The starting design was a 92-residue minibinder that laid two helices across a putative bacterial pre-16S rRNA nuclease.

Target: MGRILGVDYGDARVGLALTDKIKIIASPYKTLSNTNLDILLNEIDYVIKEKSVESIVLGKPIGLNGKETKQTKKVILFSKKLSKFKIPIFFEDERFSSISAKKSLVKEKIKTGYNKGLIDQRSAAIFLQSFLDKTKNSD

Starting design: MKKKGGGSEEEKRKERIEEMMKYYRILIRAAQKIYQYYLELIEELAAKMDEKGEEDEEDEKELKKYIKEFFRAMKVHDMLWEEYEEFEDLLD

The predicted pose of the binder on its target:
């Protein structure tokens, strides 16, 4: 049984979360720099192998009233790059997470020396947990 | 299927670990909900402060309180998760 990797794709950083082996709990894992796509993909490949990842849940940032935004399109394009790893990719709507449309403002307020992508990882864990709860992957 | 008779010491050990992991999952989910709750409060307050466009000492004081509680709950969550991962490794 493998884990599920949650990915919160951002222009500057990519937040990662992982499930436990029985896919009940999602937890923040780490944050990756997004300054070079090849480096980012190699780091994700390493995580997939090291943590025995079986599938990816990619957060889908959808705008007000369910309309796709420029960021939505970037995430969809990124998912196509991830398909090279040949594992299933699912999308999870970020509007149902506790930290959604105002994530940048929250990061601005929390910035007191703990700004190593801490919110990005937590955002990834939040929507990954929502995905698990909906699919009920216990057992 | 399991065998009849006295279970092996290894089987009993795994059962105790799995029982502890059930409690950890409950605690981890609770800690997750608490830090998410404070993130929501921070988000709401930050939006109100941004809307005002001017500093408010009561808002800043409240914000510091929410951030402190968020980090407290986050630290509890992370500690529980680390111990849970150790239990996972013992079952391998």
């Amino acid at each position: 049984m493998g884990r599920i990797l949650g990915v919160d794709y951002g222009d500057a950083r990519v937040g990662l979360a992982l499930t436990d082996k029985i896919k009940i709990i999602a937890s923040p894992y780490k944050t990756l720099s997004n300054t070079n796509l090849d480096i980012l993909l190699n780091e994700i490949d390493y995580v997939i192998k090291e943590k025995s990842v079986e599938s990816i849940v990619l957060g889908k940032p959808i705008g007000l009233n369910g309309k796709e935004t420029k960021q939505t399109k970037k995430v969809i394009l990124f998912s196509k790059k991830l398909s090279k790893f040949k594992i299933p990719i699912f999308f999870e709507d970020e509007r149902f997470s506790s930290i959604s449309a105002k994530k940048s403002l929250v990061k601005e307020k929390i910035k007191t020396g703990y700004n190593k992508g801490l919110i990005d990882q937590r955002s990834a864990a939040i929507f990954l947990q929502s995905f698990l709860d909906k699919t009920k992957n216990s057992d | 299927m399991k065998k009849k008779g006295g279970g092996s010491e290894e089987e009993k050990r795994k059962e105790r670990i799995e029982e502890m992991m059930k409690y950890y999952r409950i605690l981890i989910r609770a800690a997750q909900k608490i830090y998410q709750y404070y993130l929501e409060l921070i988000e709401e307050l930050a939006a109100k402060m941004d809307e005002k466009g001017e500093e408010d000492e009561e808002d800043e004081k409240e914000l510091k309180k929410y951030i402190k509680e968020f980090f407290r709950a986050m630290k509890v969550h992370d500690m529980l998760w680390e111990e849970y991962e150790e239990f996972e490794d013992l079952l391998d």

Binding effects and structures were all computed, with nothing measured experimentally.

On the binder's first helix, Arg25 packed against target Ile24 and Ile25, and Arg29 paired with target Asp133. On the second, Ile67, Phe70 and Phe71 gathered around target Ile110, while Asp78 paired with target Arg122. Near the binder's end, Trp81, Tyr84 and Glu88 met the target loop carrying Asp20 and Lys21. This sequence served as the working design until a variant outperformed it.

Trial 1 made the replacements Glu40Val and Ala46Leu, and the predicted effect on affinity was detrimental. Leu46 added target Val106 to alanine's contacts with Leu105 and Lys109, but Val40 only grazed target Ser98, where glutamate had packed. Extra hydrophobic contact was evidently not enough.

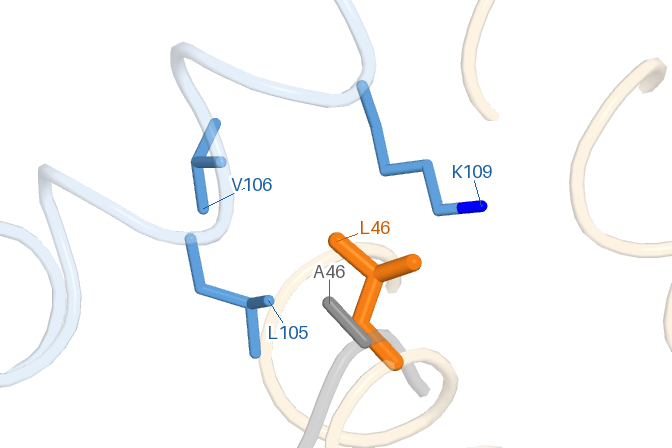
Ala46Leu beside target Leu105, Val106 and Lys109, with the old side chain gray, the new one orange and target residues blue. Here and below, any dashes link polar atoms that lie close in one sampled model; the description keeps to bonds found in a majority of the models.

Trial 2 combined Glu40His, Lys64Gln and His77Gln, and modelled target engagement fell sharply. His40 found no steady partner, and both glutamines merely brushed the target. The binder shifted, losing Tyr35's packing on target Arg122 and Trp81's hydrogen bond to target Ser27.

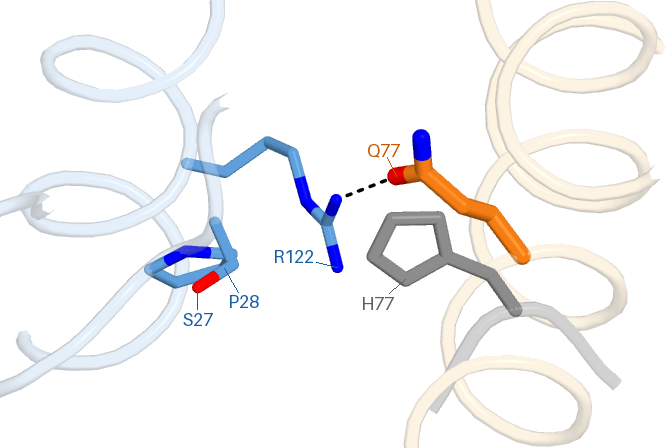
His77Gln with target Ser27, Pro28 and Arg122.

Trial 3 brought Gln32Val and Leu39Met, with predicted affinity roughly maintained. Val32 still packed on target Gln129, and the longer methionine reached target Arg95, Phe96 and Ile126. However, the pose moved and Arg29 left target Ile25 and Gln129, so gains and losses may have cancelled. The working design was kept.

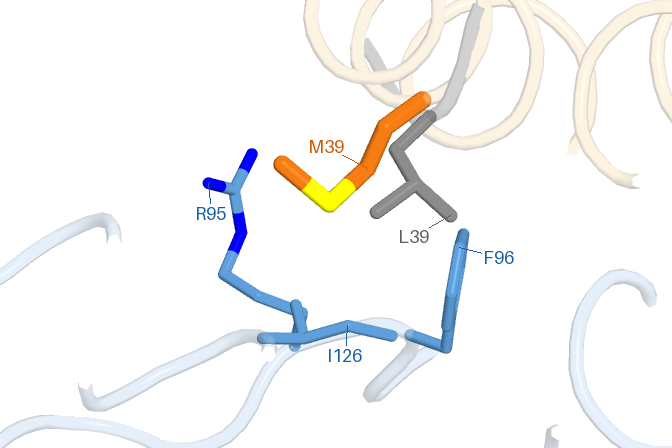
Leu39Met with target Arg95, Phe96 and Ile126, the old binder superposed on the new pose.

Trial 4 tested Arg25Trp and Phe71Val, and the working design was by far the better predicted binder. The variant could not be placed reliably, leaving no new contacts to read. Arg25 and Phe71 had packed on separate hydrophobic patches, so two footholds may have been disturbed at once.

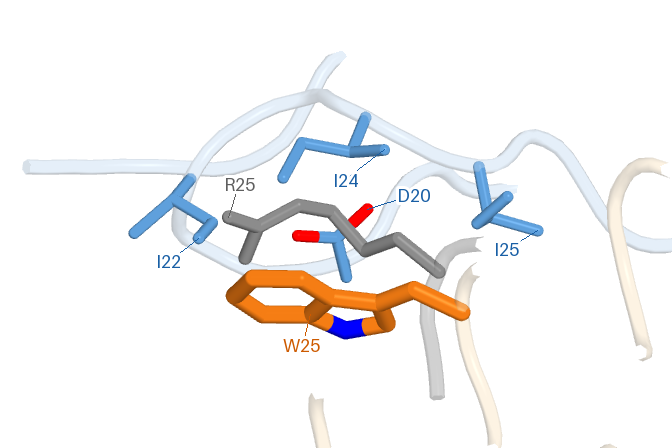
Arg25Trp near target Ile22, Ile24 and Ile25.

Trial 5 paired Ile28Val with Met74Leu, which on this prediction would make binding much weaker. Val28 packed on target Ile25, while Leu74 kept methionine's contact with target Arg122 but not Leu118. Elsewhere, Arg29 lost target Gln129 and Tyr35 lost target Arg122, suggesting that the effects spread along the first helix.

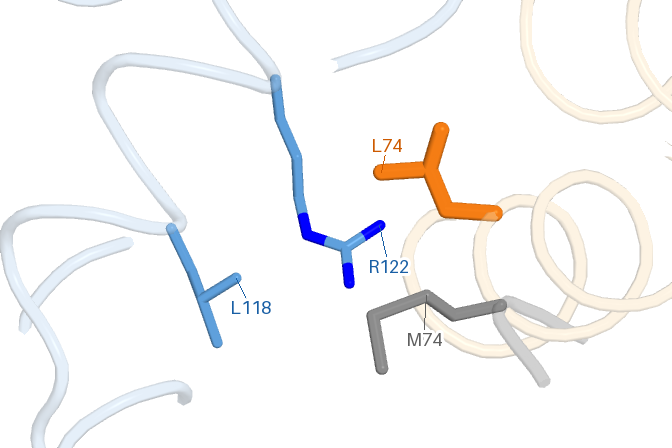
Met74Leu with target Leu118 and Arg122.

Trial 6 introduced Leu39Phe, Glu40His and His77Gln, and computed affinity was severely compromised. Phe39 packed on target Phe96, Ala101 and Leu105, where leucine had made only glancing contacts, but His40 again lacked a partner. Gln77 barely reached the target. The last two replacements were shared with trial 2, though neither was isolated.

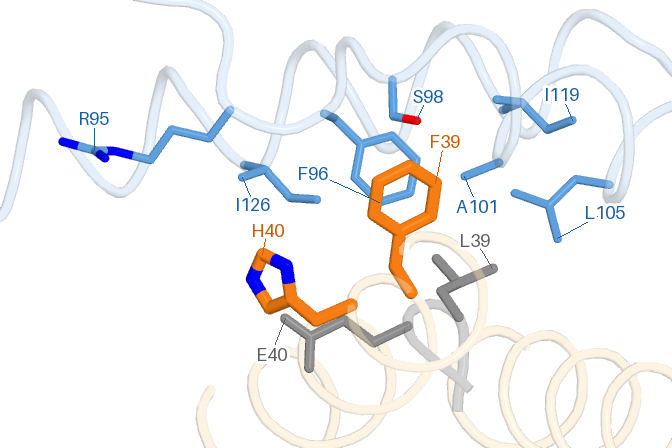
Leu39Phe and Glu40His amid target Arg95, Phe96, Ser98, Ala101 and Leu105.

Trial 7 made Asp50Tyr, Ile67Met and Phe71Met, with a detrimental effect on predicted affinity. Tyr50 packed on target Leu105 and Met67 added target Tyr114, but Met71 held only target Leu118, giving up Ile110. A flexible chain may have filled this spot less well than a flat ring.

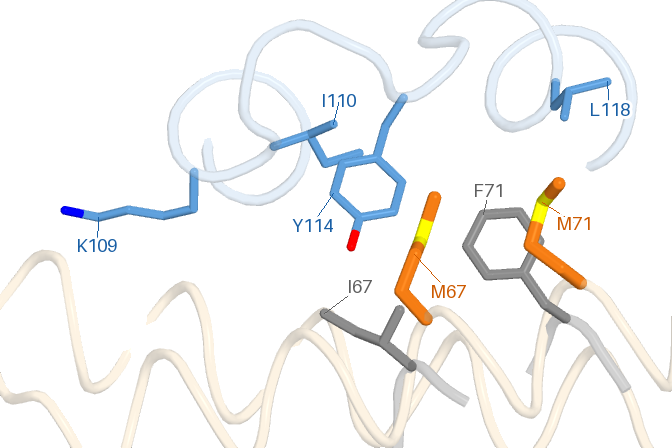
Phe71Met and Ile67Met with target Ile110, Tyr114 and Leu118.

Trial 8 combined Phe71Ile, Trp81Glu and Asp92Glu, and modelled engagement was greatly reduced. Glu81 kept the hydrogen bond to target Ser27 but lost the indole's packing on target Asp20 and Ile25, so the ring probably mattered beyond that bond. Glu92 dropped the salt bridge to target Lys21, and Ile71 moved to target Glu108 and Tyr114 as the pose shifted.

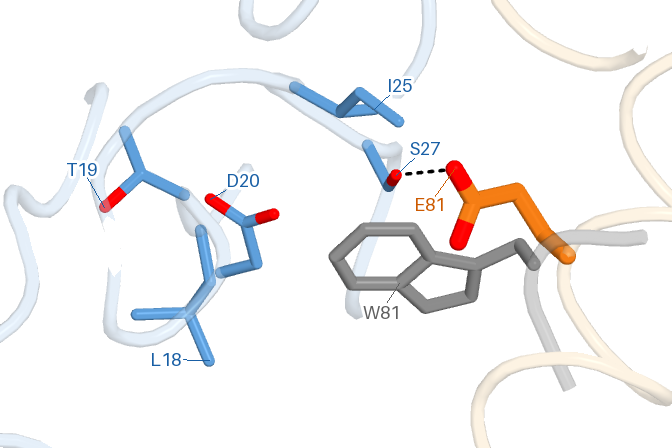
Trp81Glu with target Asp20, Ile25 and Ser27.

Trial 9 brought Arg25Leu, Arg29Asp and Glu88Lys, and predicted affinity worsened drastically. No dependable pose emerged. Arg29 had paired with target Asp133 and Glu88 with target Arg3, so the charge reversals plausibly turned both attractions into repulsions.

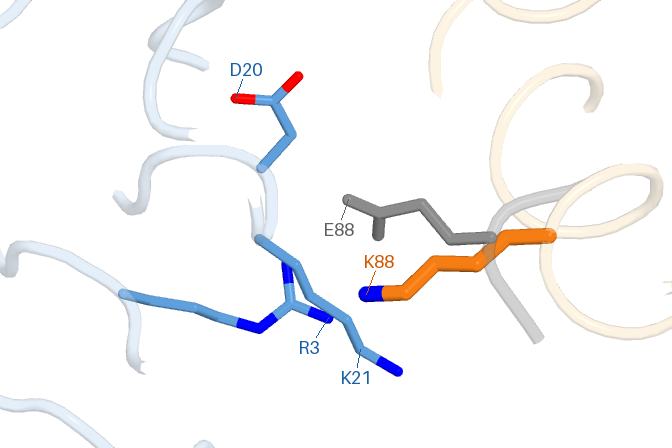
Glu88Lys near target Arg3, Asp20 and Lys21, the variant superposed on the earlier pose.

Trial 10 tested Arg29Leu and Phe71Tyr, and the working design remained the better predicted binder. Leu29 preserved packing on target Ile25 but lost Gln129 and the Asp133 salt bridge. Tyr71 traded target Ile110 and Leu118 for Tyr114, perhaps because its hydroxyl suited those aliphatic neighbours poorly.

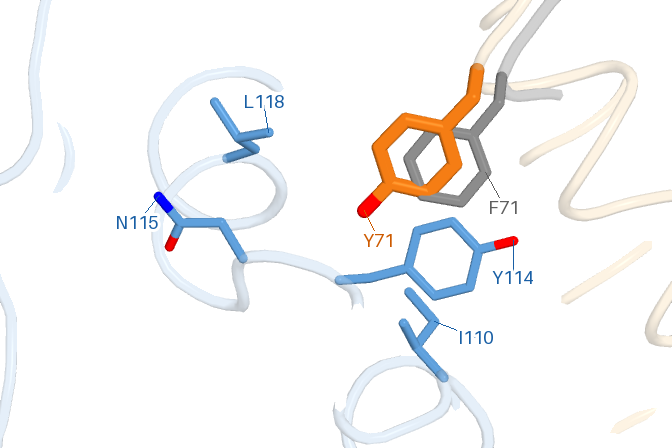
Phe71Tyr with target Ile110, Tyr114 and Leu118.

In trial 11, Arg29Asn, Gln36Ser and Ala47Gly were predicted to make binding much weaker. All three shortened first-helix side chains. Asn29 lost the salt bridge and only grazed target Gln129, while Ser36 scarcely reached target Ile126. Gly47 made no steady contact and may also have loosened the helix.

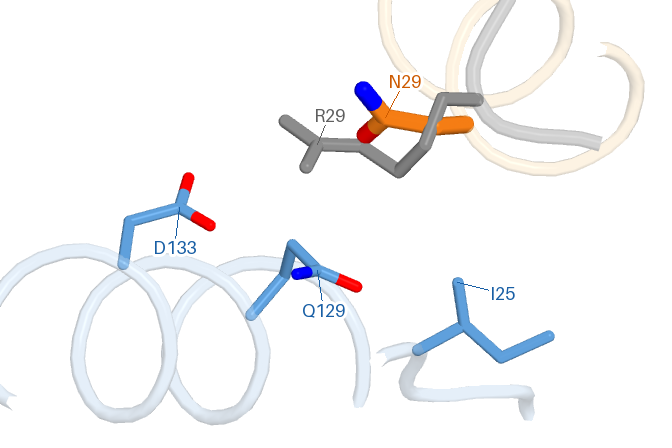
Arg29Asn with target Ile25, Gln129 and Asp133.

Trial 12 introduced Gln32Leu, Glu88His and Asp92Ile, leaving computed affinity badly compromised. Leu32 moved from target Gln129 to Ala125. His88 and Ile92 gave up the salt bridges to target Arg3 and Lys21, respectively. Binder Glu85 picked up target Arg3, apparently without making up for the two lost carboxylates.

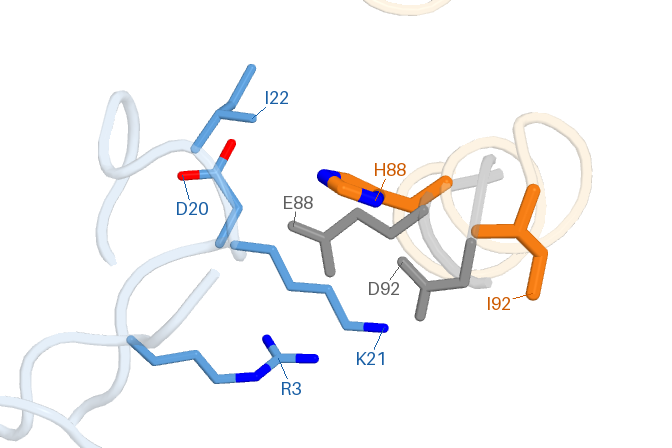
Glu88His and Asp92Ile with target Arg3, Asp20 and Lys21.

Trial 13 paired Ile67Gly with Met74Val, and the predicted effect on affinity was strongly detrimental. Gly67 lost the packing on target Ile110, and Val74 retained target Arg122 but not Leu118. Glycine and beta-branched valine are both poor helix formers, so the second helix itself may have suffered.

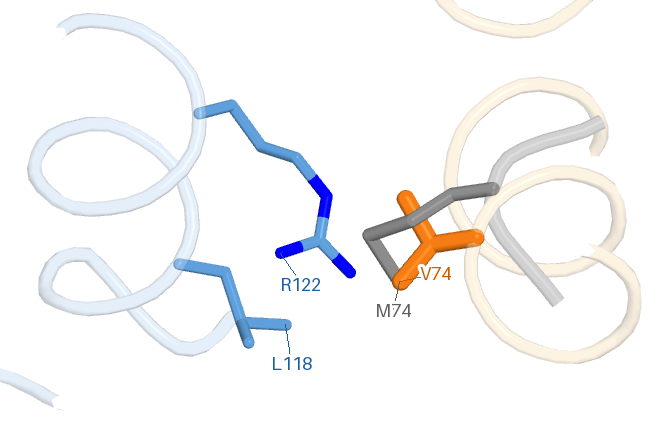
Met74Val with target Leu118 and Arg122.

Trial 14 made Trp81Arg and Tyr84Lys, and modelled engagement dropped steeply. The variant had no trustworthy pose. Both rings had packed on target Asp20, with Trp81 hydrogen bonding to target Ser27 and Tyr84 to Asp20 itself. Flexible positive side chains apparently could not stand in for them, even beside an acid.

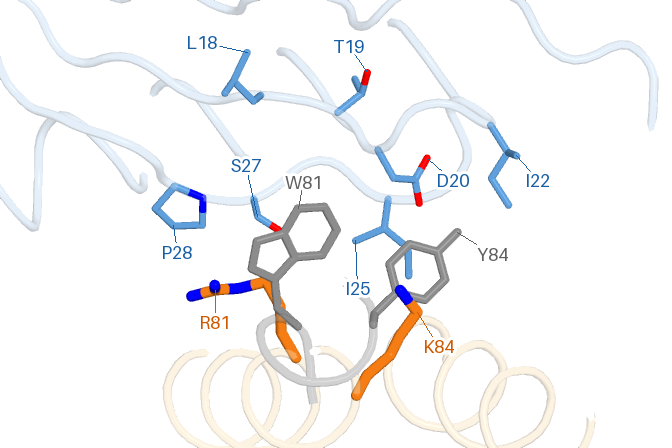
Trp81Arg and Tyr84Lys near target Asp20, Ile25 and Ser27.

Trial 15 combined Leu39Phe, Lys65Arg and Met74Ala, and predicted affinity improved. Phe39 packed on target Phe96 and Leu105, and Phe71 gained target Ile119. Arg65 had no steady contact, and Ala74 only brushed target Arg122. Losing target Leu118 at position 74 was therefore tolerable, and could not alone explain trials 5 and 13. A small residue there may have let the larger ring settle, though no replacement was isolated. All three entered the working design.

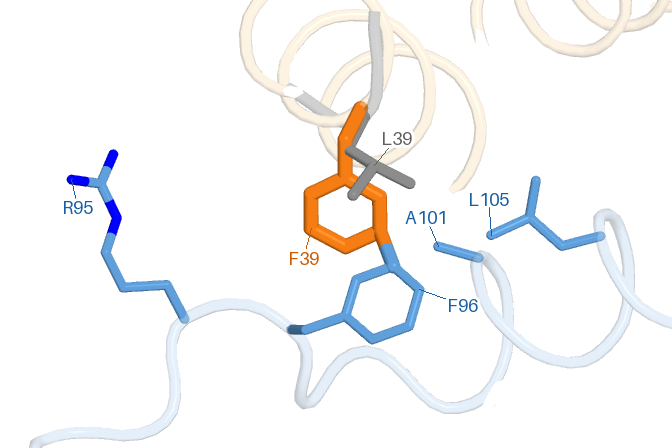
Leu39Phe with target Phe96, Ala101 and Leu105, the old binder superposed on the new pose.

Trial 16 added Gln36Ile and Glu40His, and this time the variant was the better predicted binder. Ile36 packed on target Ile126 and Gln129, which glutamine had by now only skimmed. His40 hydrogen bonded to target Arg95, where Glu40 had been idle, and Glu43 gained a salt bridge to the same arginine. Since histidine had found no partner in trials 2 and 6, its value probably depended on its neighbours. Both replacements were carried forward.

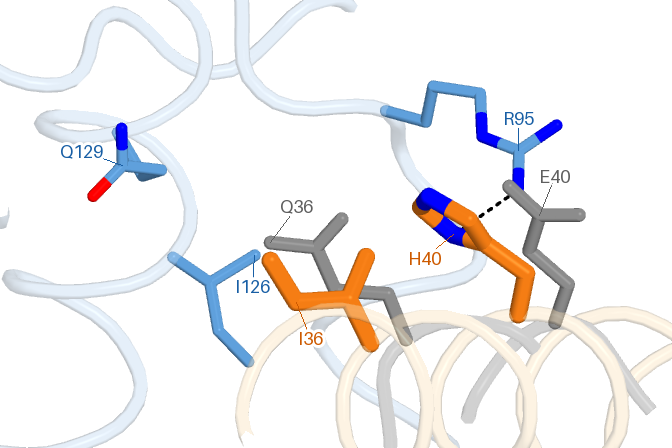
Gln36Ile and Glu40His with target Arg95, Ile126 and Gln129.

In trial 17, Phe39Pro, Glu43Asn and Ile67Val were predicted to weaken binding. Pro39 touched only target Phe96, surrendering the ring's packing on Ser98, Ala101, Leu105 and Ile126, and probably strained the helix. Asn43 still hydrogen bonded to target Ser98 but lost the Arg95 salt bridge. Val67 kept isoleucine's partners, by now target Ser104, Leu105 and Glu108.

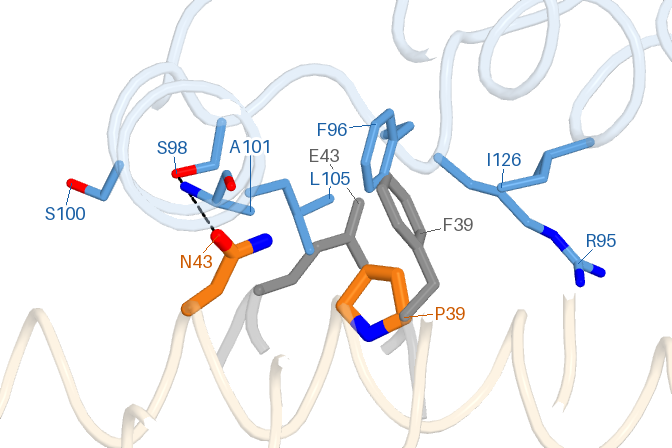
Glu43Asn and Phe39Pro with target Arg95, Phe96, Ser98, Ala101 and Leu105.

Trial 18 introduced Tyr35Glu and Phe70Tyr, and computed affinity was compromised. Glu35 gained a salt bridge to target Arg122 but left Ile126, which Tyr70 now touched. Meanwhile, Phe39 lost target Ser98 and Ala101, and Glu43 lost target Arg95. The new charge pair seemingly did not repay that disruption.

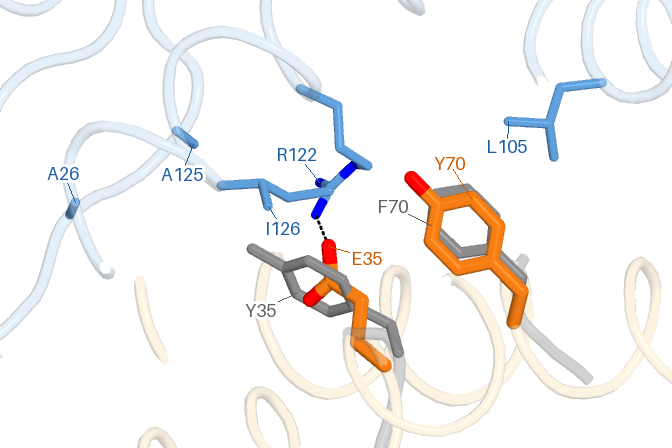
Tyr35Glu and Phe70Tyr with target Leu105, Arg122 and Ile126.

The best design was the one from trial 16, carrying Gln36Ile, Leu39Phe, Glu40His, Lys65Arg and Met74Ala. It was predicted to bind far better than the start, with a confidently modelled interface.

Final design: MKKKGGGSEEEKRKERIEEMMKYYRILIRAAQKIYIYYFHLIEELAAKMDEKGEEDEEDEKELKRYIKEFFRAAKVHDMLWEEYEEFEDLLD

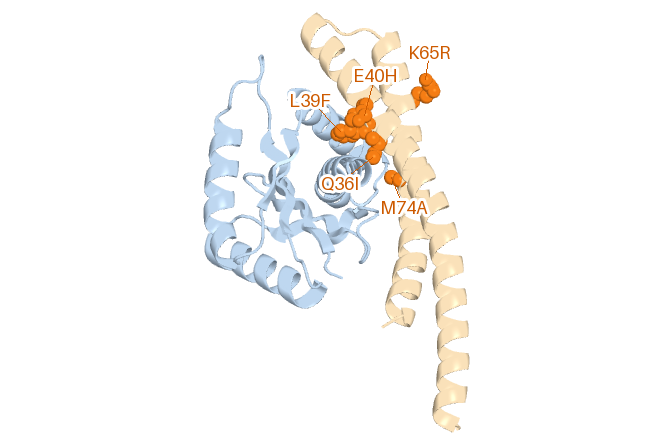
The final complex, with the target pale blue, the binder pale orange and side chains differing from the start as orange spheres.

For this target, the predictions favored a hydrophobic centre over target Ala101, Leu105, Ile119 and Ile126, supplied by binder Tyr35, Ile36, Phe39, Ile67, Phe70 and Phe71, with a small alanine at 74. Around it they favored matched polar partners: His40 and Glu43 for target Arg95, Arg29 for target Asp133, Asp78 for target Arg122, and acids at 88 and 92 for target Arg3 and Lys21. Near target Asp20, Ile25 and Ser27, they favored the hydrogen-bonding rings of Trp81 and Tyr84, with Arg25 packing on the target's neighbouring isoleucines. They disfavored reversing or removing the paired charges, replacing the rings at 71, 81 and 84, and putting glycine or proline in the helices. Because replacements always came in groups, these preferences are best read as applying to combinations.